Fitting a minibinder to an EF-hand domain protein

How does a small helical protein hold a surface that is both oily and charged? The site on this target, an EF-hand domain protein from Synechococcaceae, mixes nonpolar side chains with acids, bases and histidines. Covering the former releases ordered water, while covering the latter can cost hydration unless the binder supplies a polar partner. All structures and binding effects here are computed estimates that await experimental confirmation.

The target sequence: MDPELQRRYRQLFRFYDVQGDGSLSVEGDFQQVAEALAARWQHRNTPFPDMLGLLLGTYAHESERRDLNHDGVVDELEFVDSHAPVVQAFLGMRPQAEAFIARAAGAFFDCLDLDCDGVLEVGDLEAYAAAYRKPTEGIRANLARMLAAFALPPDRLPRQVFLTLVEQYWFDPSPDVPGRWLFTLDCPTDASC

The starting minibinder, 92 residues long: SEDKLYDYLQDKQFLTYIKLLSAPKSAKYAKSKEKAIKNIEKYKEKYEKLLKKRIEIVKKIKNPERKKELEEEVEFLKKQNKFDEVLKELRQ

Predicted complex (target, then binder):
């Protein structure tokens, strides 16, 4: 598997690791993220999309698949190595992979899109990072970097562009793809950021 | 209908194939060699049954562009089958 994608999957694992304990679990990590995202809708006049069941079902399926030693959690090595079949399937079954991305990443987009206008703003992405208990300080700059590649205003992320960025992050090994910024964290106190 | 068969192959099988194709990688992480062999044998059987079913459905596809796409995917899936290779290594 391409070294750039391996670096991205290690970065992604650390983003998903809400507990900070080097392991991922549906209950300890993904359940509380889904609940935090759903809580943003409790004061809206617009109904929350019925995506919570889809998100949790997808995470449960992928958590079971990624748990290569069947110990009930997913560690970083398992998380990274379990992406190899997905990368190969993207190369050999592209229409199916693109349909899956559109379904799964589209559901995430819709859960963040409080105004239901097909556009995410900086505050929506900050709430996403905050649900994972991650720093938000760099989100505005990273969004601007990604949107500049599409000649778009620096603070409004259309749905289709989001799906393209997700596809880039997961499957395009080029080190300069715009999608590389999706899970990059700026950490003012960490010189390795 | 052919549209329903095509949608079934495109929408319903992707995650299942990825899950089954991940099973040979469990050999690297296994705590018990005997448990790993049993688990990989189980998933091999499921993979081969699912691939046989996919091949039979692809025979029913008449649209030449769809059929070519699906036949290339079948050849890809055959090449991704690492079950016997990993089982041989574990049994040594």
């Amino acid at each position: 598997m391409d070294p750039e994608l391996q670096r991205r999957y290690r970065q992604l694992f650390r983003f998903y690791d809400v507990q900070g304990d080097g392991s991922l679990s549906v209950e300890g990590d993904f359940q509380q993220v889904a609940e935090a995202l759903a809580a943003r809708w409790q004061h809206r006049n617009t109904p929350f999309p019925d995506m919570l069941g889809l998100l949790l079902g997808t995470y449960a399926h992928e958590s079971e698949r990624r748990d290569l030693n069947h110990d009930g959690v997913v560690d970083e090595l398992e998380f990274v190595d379990s992406h190899a079949p997905v990368v190969q399937a993207f190369l050999g079954m592209r229409p199916q992979a693109e349909a899956f991305i559109a379904r799964a990443a589209g559901a995430f987009f819709d859960c963040l899109d409080l105004d239901c206008d097909g556009v995410l703003e900086v505050g929506d992405l900050e709430a996403y990072a905050a649900a994972y208990r991650k720093p938000t300080e760099g989100i505005r700059a990273n969004l601007a970097r990604m949107l500049a590649a599409f000649a778009l205003p620096p603070d409004r992320l259309p749905r289709q562009v989001f799906l393209t960025l997700v596809e880039q992050y997961w499957f395009d090994p080029s080190p300069d793809v715009p999608g590389r910024w999706l899970f990059t964290l700026d950490c003012p106190t960490d010189a390795s950021c | 209908s052919e549209d329903k068969l095509y949608d079934y192959l495109q929408d319903k099988q992707f995650l299942t194939y990825i899950k089954l194709l991940s099973a040979p990688k469990s050999a690297k992480y296994a705590k018990s060699k005997e448990k790993a062999i049993k688990n990989i044998e189980k998933y091999k059987e499921k993979y081969e049954k699912l691939l046989k079913k996919r091949i039979e459905i692809v025979k029913k596809i008449k649209n030449p562009e769809r059929k070519k796409e699906l036949e290339e995917e079948v050849e890809f899936l055959k090449k991704q089958n690492k079950f016997d290779e990993v089982l041989k290594e574990l049994r040594q």

Each mutant is made from the running best and compared with it, beginning with this starting design.

Is the K28N mutant predicted to bind less or more avidly than the running best? Less avidly. K28, in the binder's first helix, forms a salt bridge with target D81. Asparagine cannot supply that charge, which may explain why the mutant has no reliable placement. K28 stays.

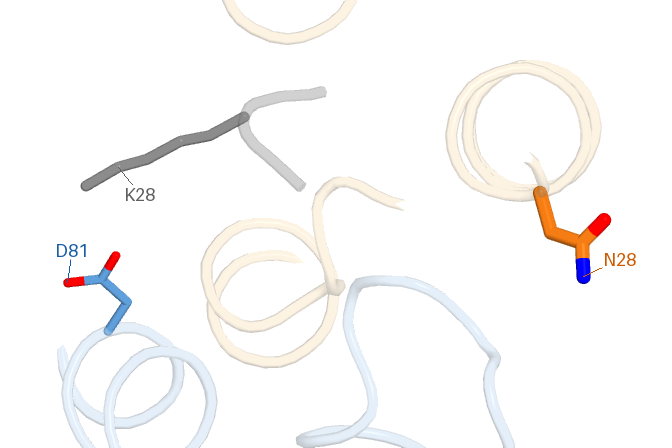
K28N near target D81, overlaid on the earlier pose, with the old side chain gray, the new one orange and target residues blue. Here and below, any dashes link polar atoms that lie close in one sampled model; only those that persist from model to model count as bonds in the text.

Rank Y29K against the running best: which binds more strongly? The running best, by a wide predicted margin. Binder Y29, in the first helix, lies against target L68, N69, L77, E78 and D81, hydrogen bonding to D81 and the L77 backbone. With lysine the pose becomes uncertain, suggesting that this design relies on the ring's broad coverage.

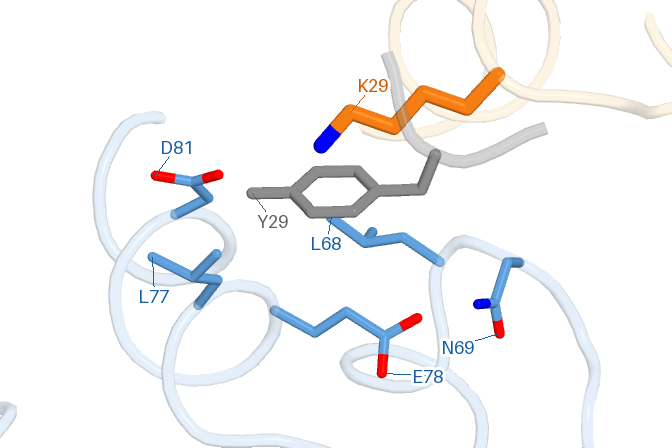
Y29K among target L68, N69, L77, E78 and D81.

In the model, do Q10T, E69V and F76H together tighten or loosen the complex? They loosen it. In the binder's third helix, F76 covers target Q88, A89, G92 and M93, whereas histidine offers only a hydrogen bond to the G92 backbone. Binder T10 still meets target Q96, and V69 has no lasting contact. Lost nonpolar coverage is a plausible cause, although binder K19 also loses its salt bridge to target E64.

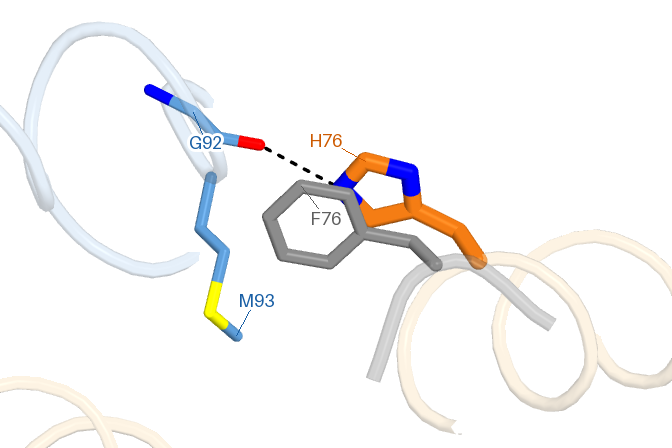
F76H beside target G92 and M93, with the old binder overlaid on the new pose.

True or false: the mutant with D11L, Y17K and K19E binds less tightly than the running best. False; predicted binding is roughly equal. Along the binder's first helix, L11 settles against target F100 and R103, and K17 against target A89 and M93. Reversing the charge at binder position 19 removes the bridge to target E64. Gains and losses may cancel, and none of these mutations is kept.

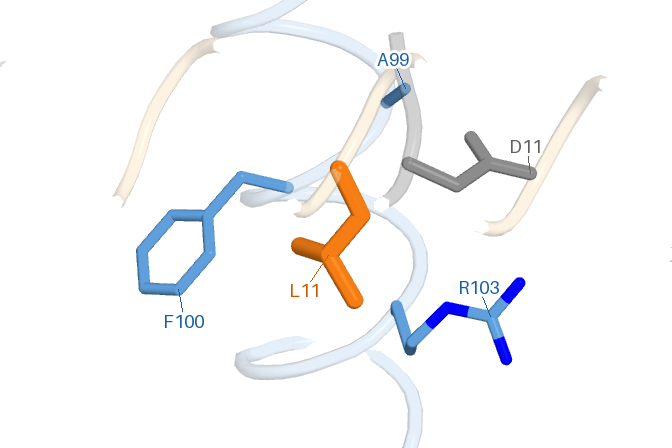
D11L near target A99, F100 and R103.

Would you expect K25N, E69T and E73R together to make binding less or more avid? Far less avid, the model says. Binder K25 originally meets target D81 and P85, binder E69 grazes target P95, and binder E73 touches target M93 and hydrogen bonds to Q96. The mutant cannot be placed dependably, so the contacts do not single out a cause.

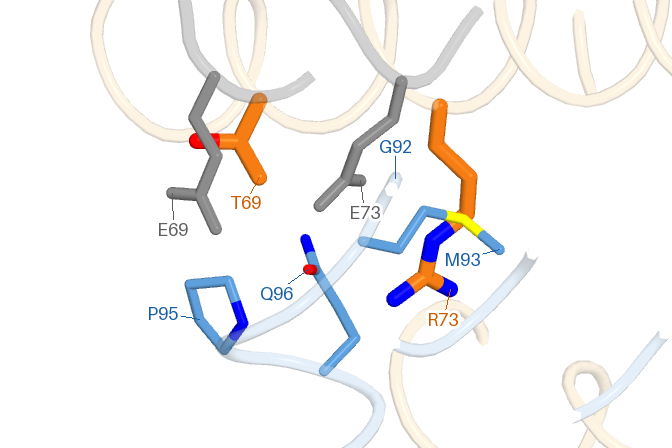
E73R and E69T near target G92, M93, P95 and Q96.

Which binds more strongly, S22M or the running best? Neither; they look equivalent in the prediction. In the binder's first helix, serine's hydrogen bond to target R65 gives way to methionine's wider contact with target R65, L68, S82 and P85. Meanwhile binder K19 loses its bridge to target E64. Added coverage may simply offset lost polar contacts, and S22 stays.

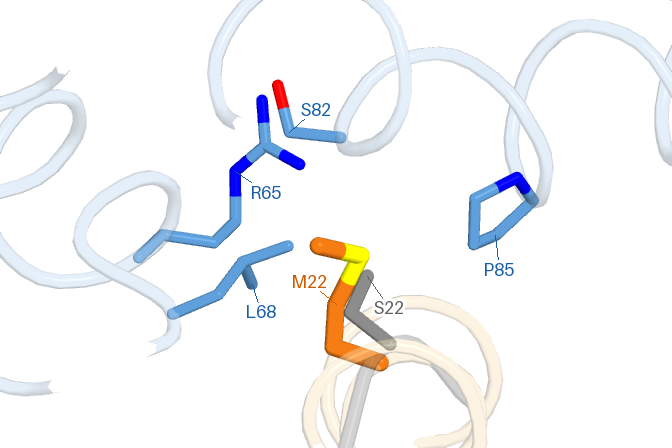
S22M among target R65, L68, S82 and P85.

Does Y29V tighten or loosen the modelled complex? It loosens it greatly, leaving no trustworthy pose. Valine is probably too short to span the target surface from L68 to D81 as tyrosine does, and its side chain cannot hydrogen bond.

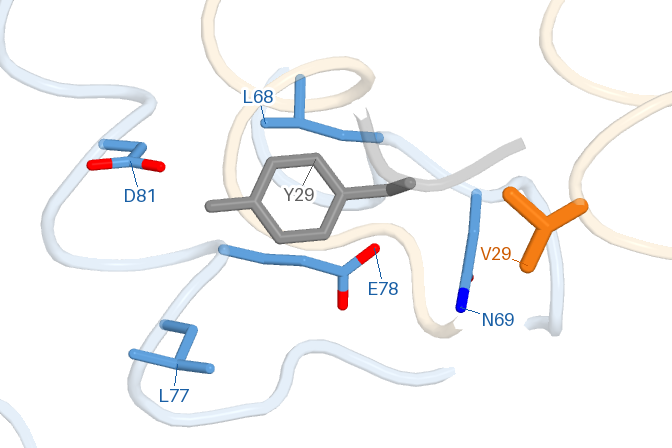
Y29V overlaid on the earlier pose, near target L68, N69, L77, E78 and D81.

True or false: K25L binds less tightly than the running best. False; it is predicted to bind more tightly. Lysine at this first-helix position lies against target D81 and P85, while leucine rests against target L68 and P85. A branched hydrocarbon likely suits those nonpolar neighbours better. K25L is carried forward in the new running best.

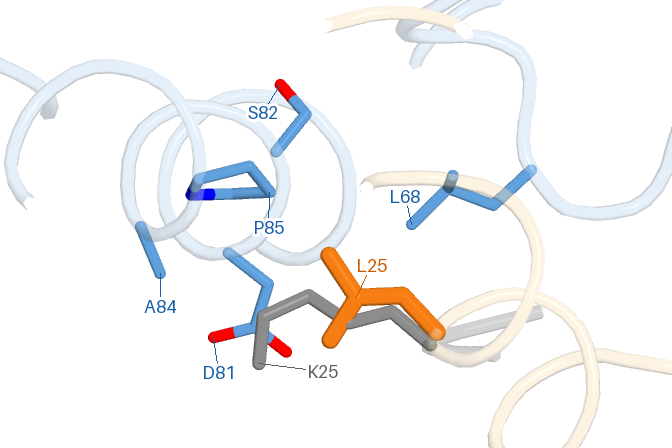
K25L near target L68, D81 and P85.

Can you tell whether the mutant with K19R, Y29R and R54Q binds less or more avidly? More avidly, by prediction. Binder R29 trades tyrosine's hydrogen bonds for a salt bridge with target D81 while still touching target L68 and L77. Binder R19 keeps the bridge to target E64, and Q54, in the second helix, makes no stable contact. Binder D7 also gains a bridge to target R103. The credit cannot be divided, and all three mutations enter the running best.

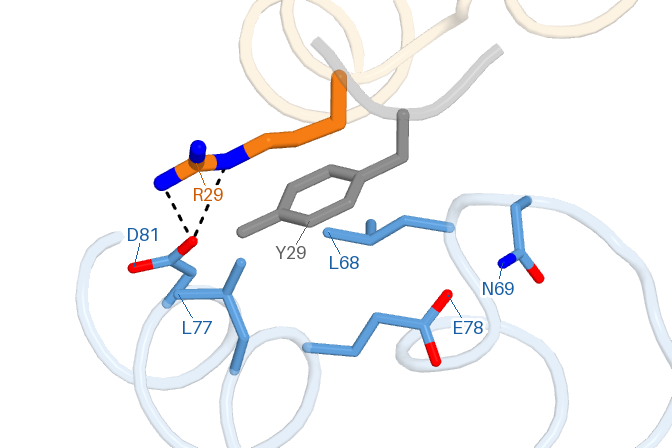
Y29R among target L68, N69, L77, E78 and D81.

Rank the mutant with I18R, L21V and Y43V against the running best: which is stronger? The running best is computed to bind far more strongly. Binder I18 sits against target R65 and V86, binder L21 against target P85, Q88 and A89, and binder Y43 hydrogen bonds to the target's R65 backbone. The mutant's pose is unresolved. Placing arginine beside target R65 may cause repulsion, and both valines may leave gaps.

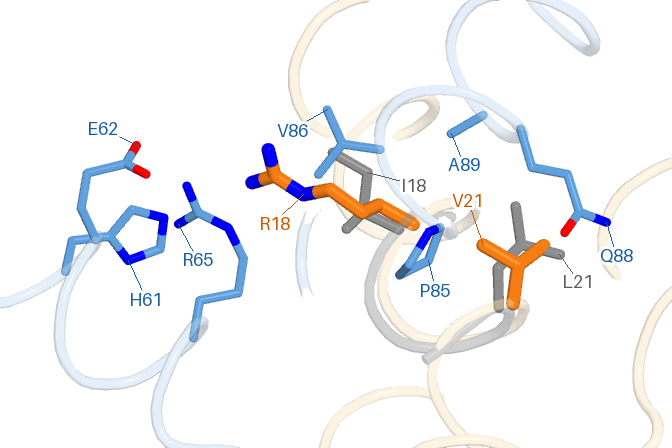
I18R and L21V near target R65, P85, V86, Q88 and A89.

In the model, does Q13M tighten or loosen the complex? Neither; it is about unchanged. Both side chains only graze target M93 from the first helix, so methionine probably buries little extra surface. Q13 stays.

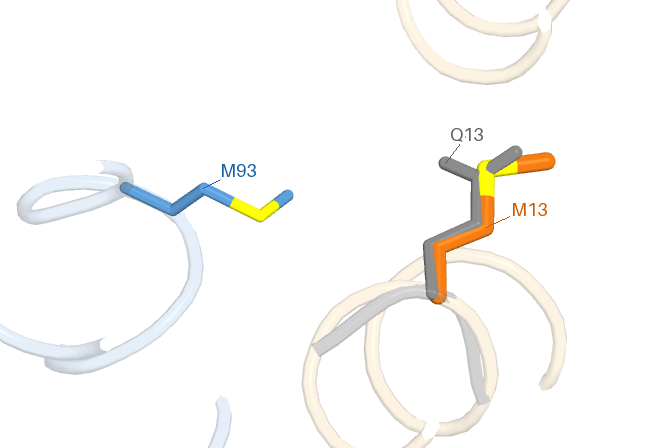
Q13M beside target M93.

True or false: Y8D, R19I and R29K together weaken binding. False; computed binding is about equal, and the running best stands. Binder position 8 has no lasting contact either way, and I19 gives up the bridge to target E64, which again looks dispensable. Binder K29 still touches target L68 and pairs with D81. Lysine fares far worse here in the starting design, so its effect seems to depend on the surrounding sequence, perhaps including binder L25.

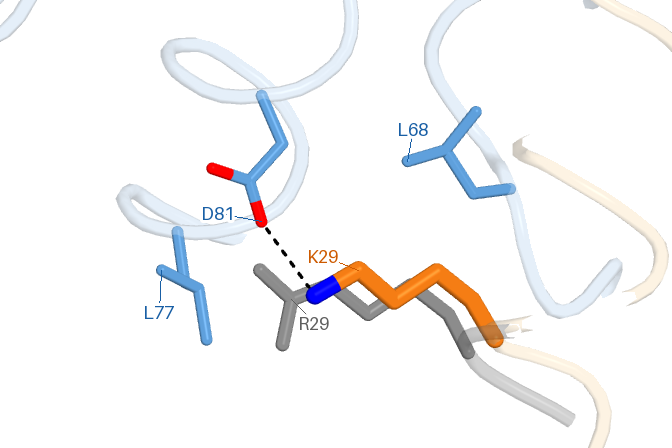
R29K near target L68, L77 and D81.

Is Y17S expected to bind less or more avidly than the running best? Far less avidly. Binder Y17 now covers target A89, G92 and M93, and with serine no dependable pose emerges. Since lysine reaches this patch in an earlier, roughly neutral mutant, side-chain length may matter more than the aromatic ring.

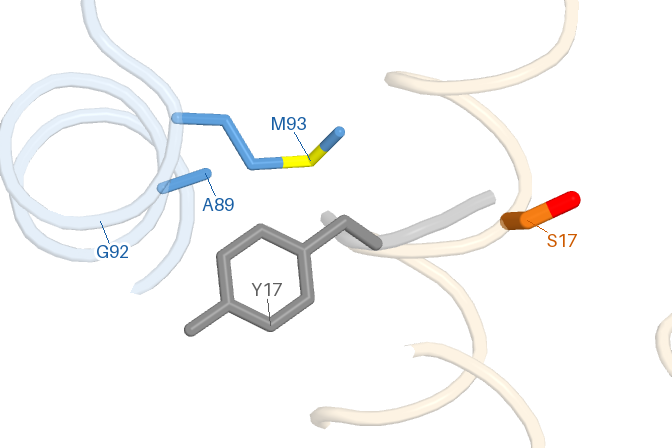
Y17S overlaid on the earlier pose, near target A89, G92 and M93.

Which ranks as the stronger binder, N39K or the running best? The running best, by a large predicted margin. In the binder's second helix, N39 rests against target H70, and lysine hydrogen bonds to it instead. That local exchange hardly explains the drop. Farther off, binder D7 loses target R103 and binder D11 loses target F100, hinting that the binder shifts.

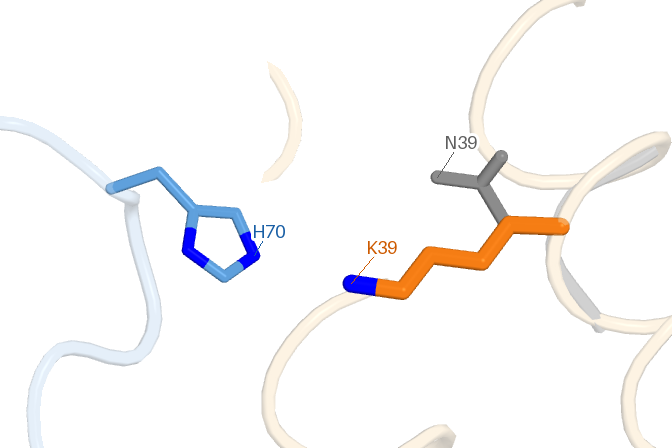
N39K beside target H70, with the old binder overlaid on the new pose.

Do D11W, I18P, S26E and R29I tighten or loosen the modelled complex? They loosen it greatly, and its geometry becomes uncertain. These first-helix mutations remove the charges with which binder D11 and R29 pair with target R103 and D81. Proline may also kink the helix where it meets target R65 and V86, while binder S26 only skims target L68 and H70 to begin with. No single cause is isolated.

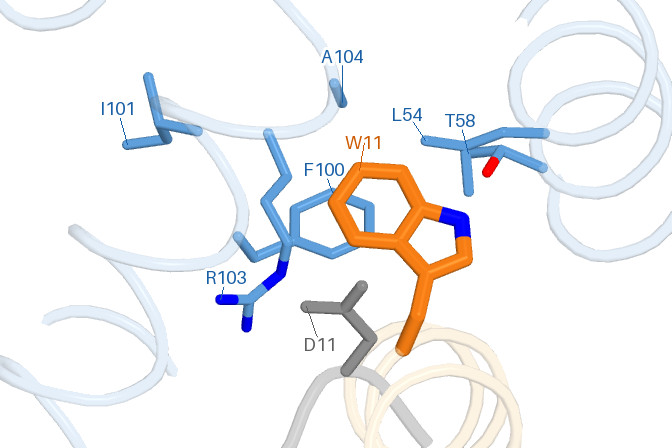
D11W overlaid on the earlier pose, near target residues including F100 and R103.

True or false: the mutant with D7N, T16I, E73T and V86Y binds less tightly. False; it binds more tightly in the prediction. Binder N7 exchanges a salt bridge for a hydrogen bond to target R103, which gains another from binder Q10. Binder T73 preserves the hydrogen bond to target Q96, and binder I16 and Y86 make no persistent contact. The network around R103 may help, though it is not tested alone. All four mutations are carried forward.

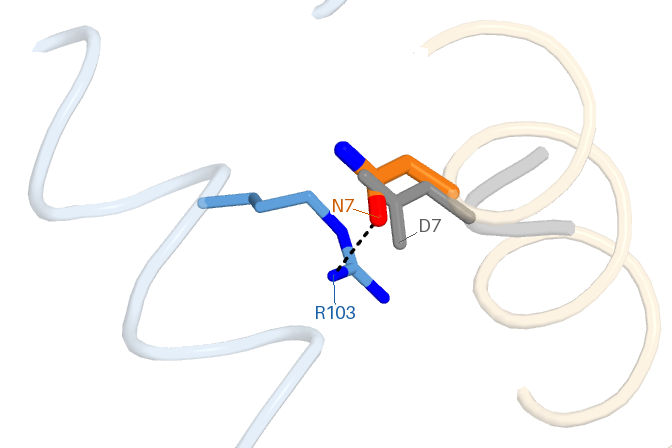
D7N beside target R103.

Would the mutant with F14E, R19F, N39Y and F76M bind less or more avidly? Far less avidly, according to the model. Binder F14 nestles among target A89, A97 and F100; glutamate loses A89 and brings a charge against the others, probably at a cost in hydration. Binder F19 and M76 lose hold of target E64 and M93, respectively, although binder Y39 adds a hydrogen bond to the target's N69 backbone. Any of these mutations could contribute, and none is kept.

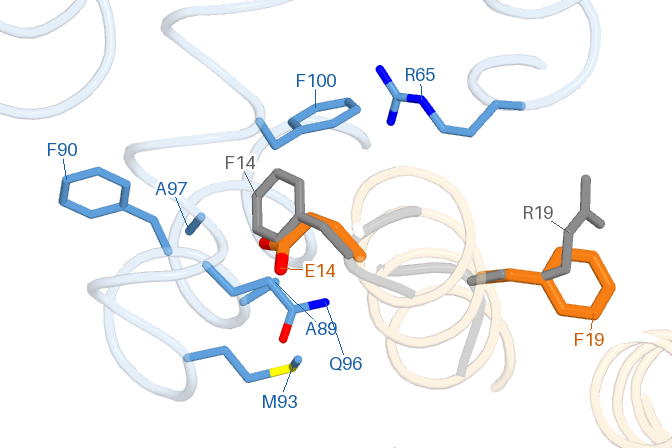
F14E and R19F near target R65, A89, A97 and F100.

The best design overall carries D7N, T16I, K19R, K25L, Y29R, R54Q, E73T and V86Y. It is predicted to bind far better than the start, with a confidently modelled interface.

Its sequence: SEDKLYNYLQDKQFLIYIRLLSAPLSAKRAKSKEKAIKNIEKYKEKYEKLLKKQIEIVKKIKNPERKKELEETVEFLKKQNKFDEYLKELRQ

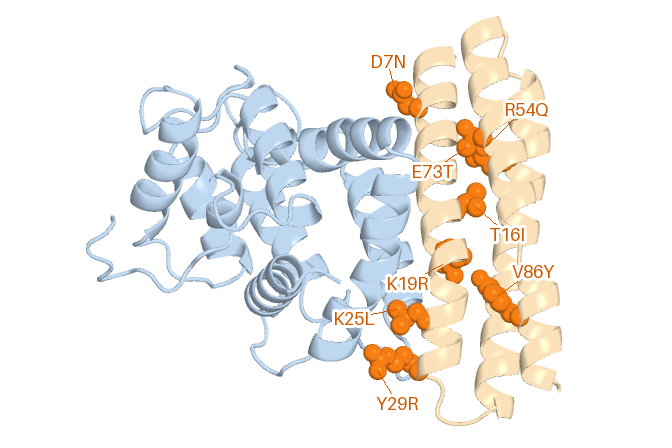
The final complex, with the target pale blue, the binder pale orange and side chains that differ from the start as orange spheres.

What, then, does this target want? The predictions favor a first helix with a substantial nonpolar face: binder F14, L15, Y17, I18, L21 and L25 cover a target strip running from F100 through A89 and P85 to L68. Leucine at binder position 25 is the only gain shown by a lone mutation. Polar partners flank that face, with binder N7, Q10 and D11 around target R103, and a long basic side chain at binder position 29 pairing with target D81 in designs that carry L25. From the other helices, binder N39, T73 and F76 meet target H70, Q96 and M93, respectively.

Binder positions 13, 19 and 22 look tolerant. The predictions disfavor small side chains at binder positions 17 and 29, asparagine at 28 and lysine at 39. On the less direct evidence of combined mutations, they also disfavor charge at 14 or 18, proline within the first helix, and replacing the phenylalanine at 76.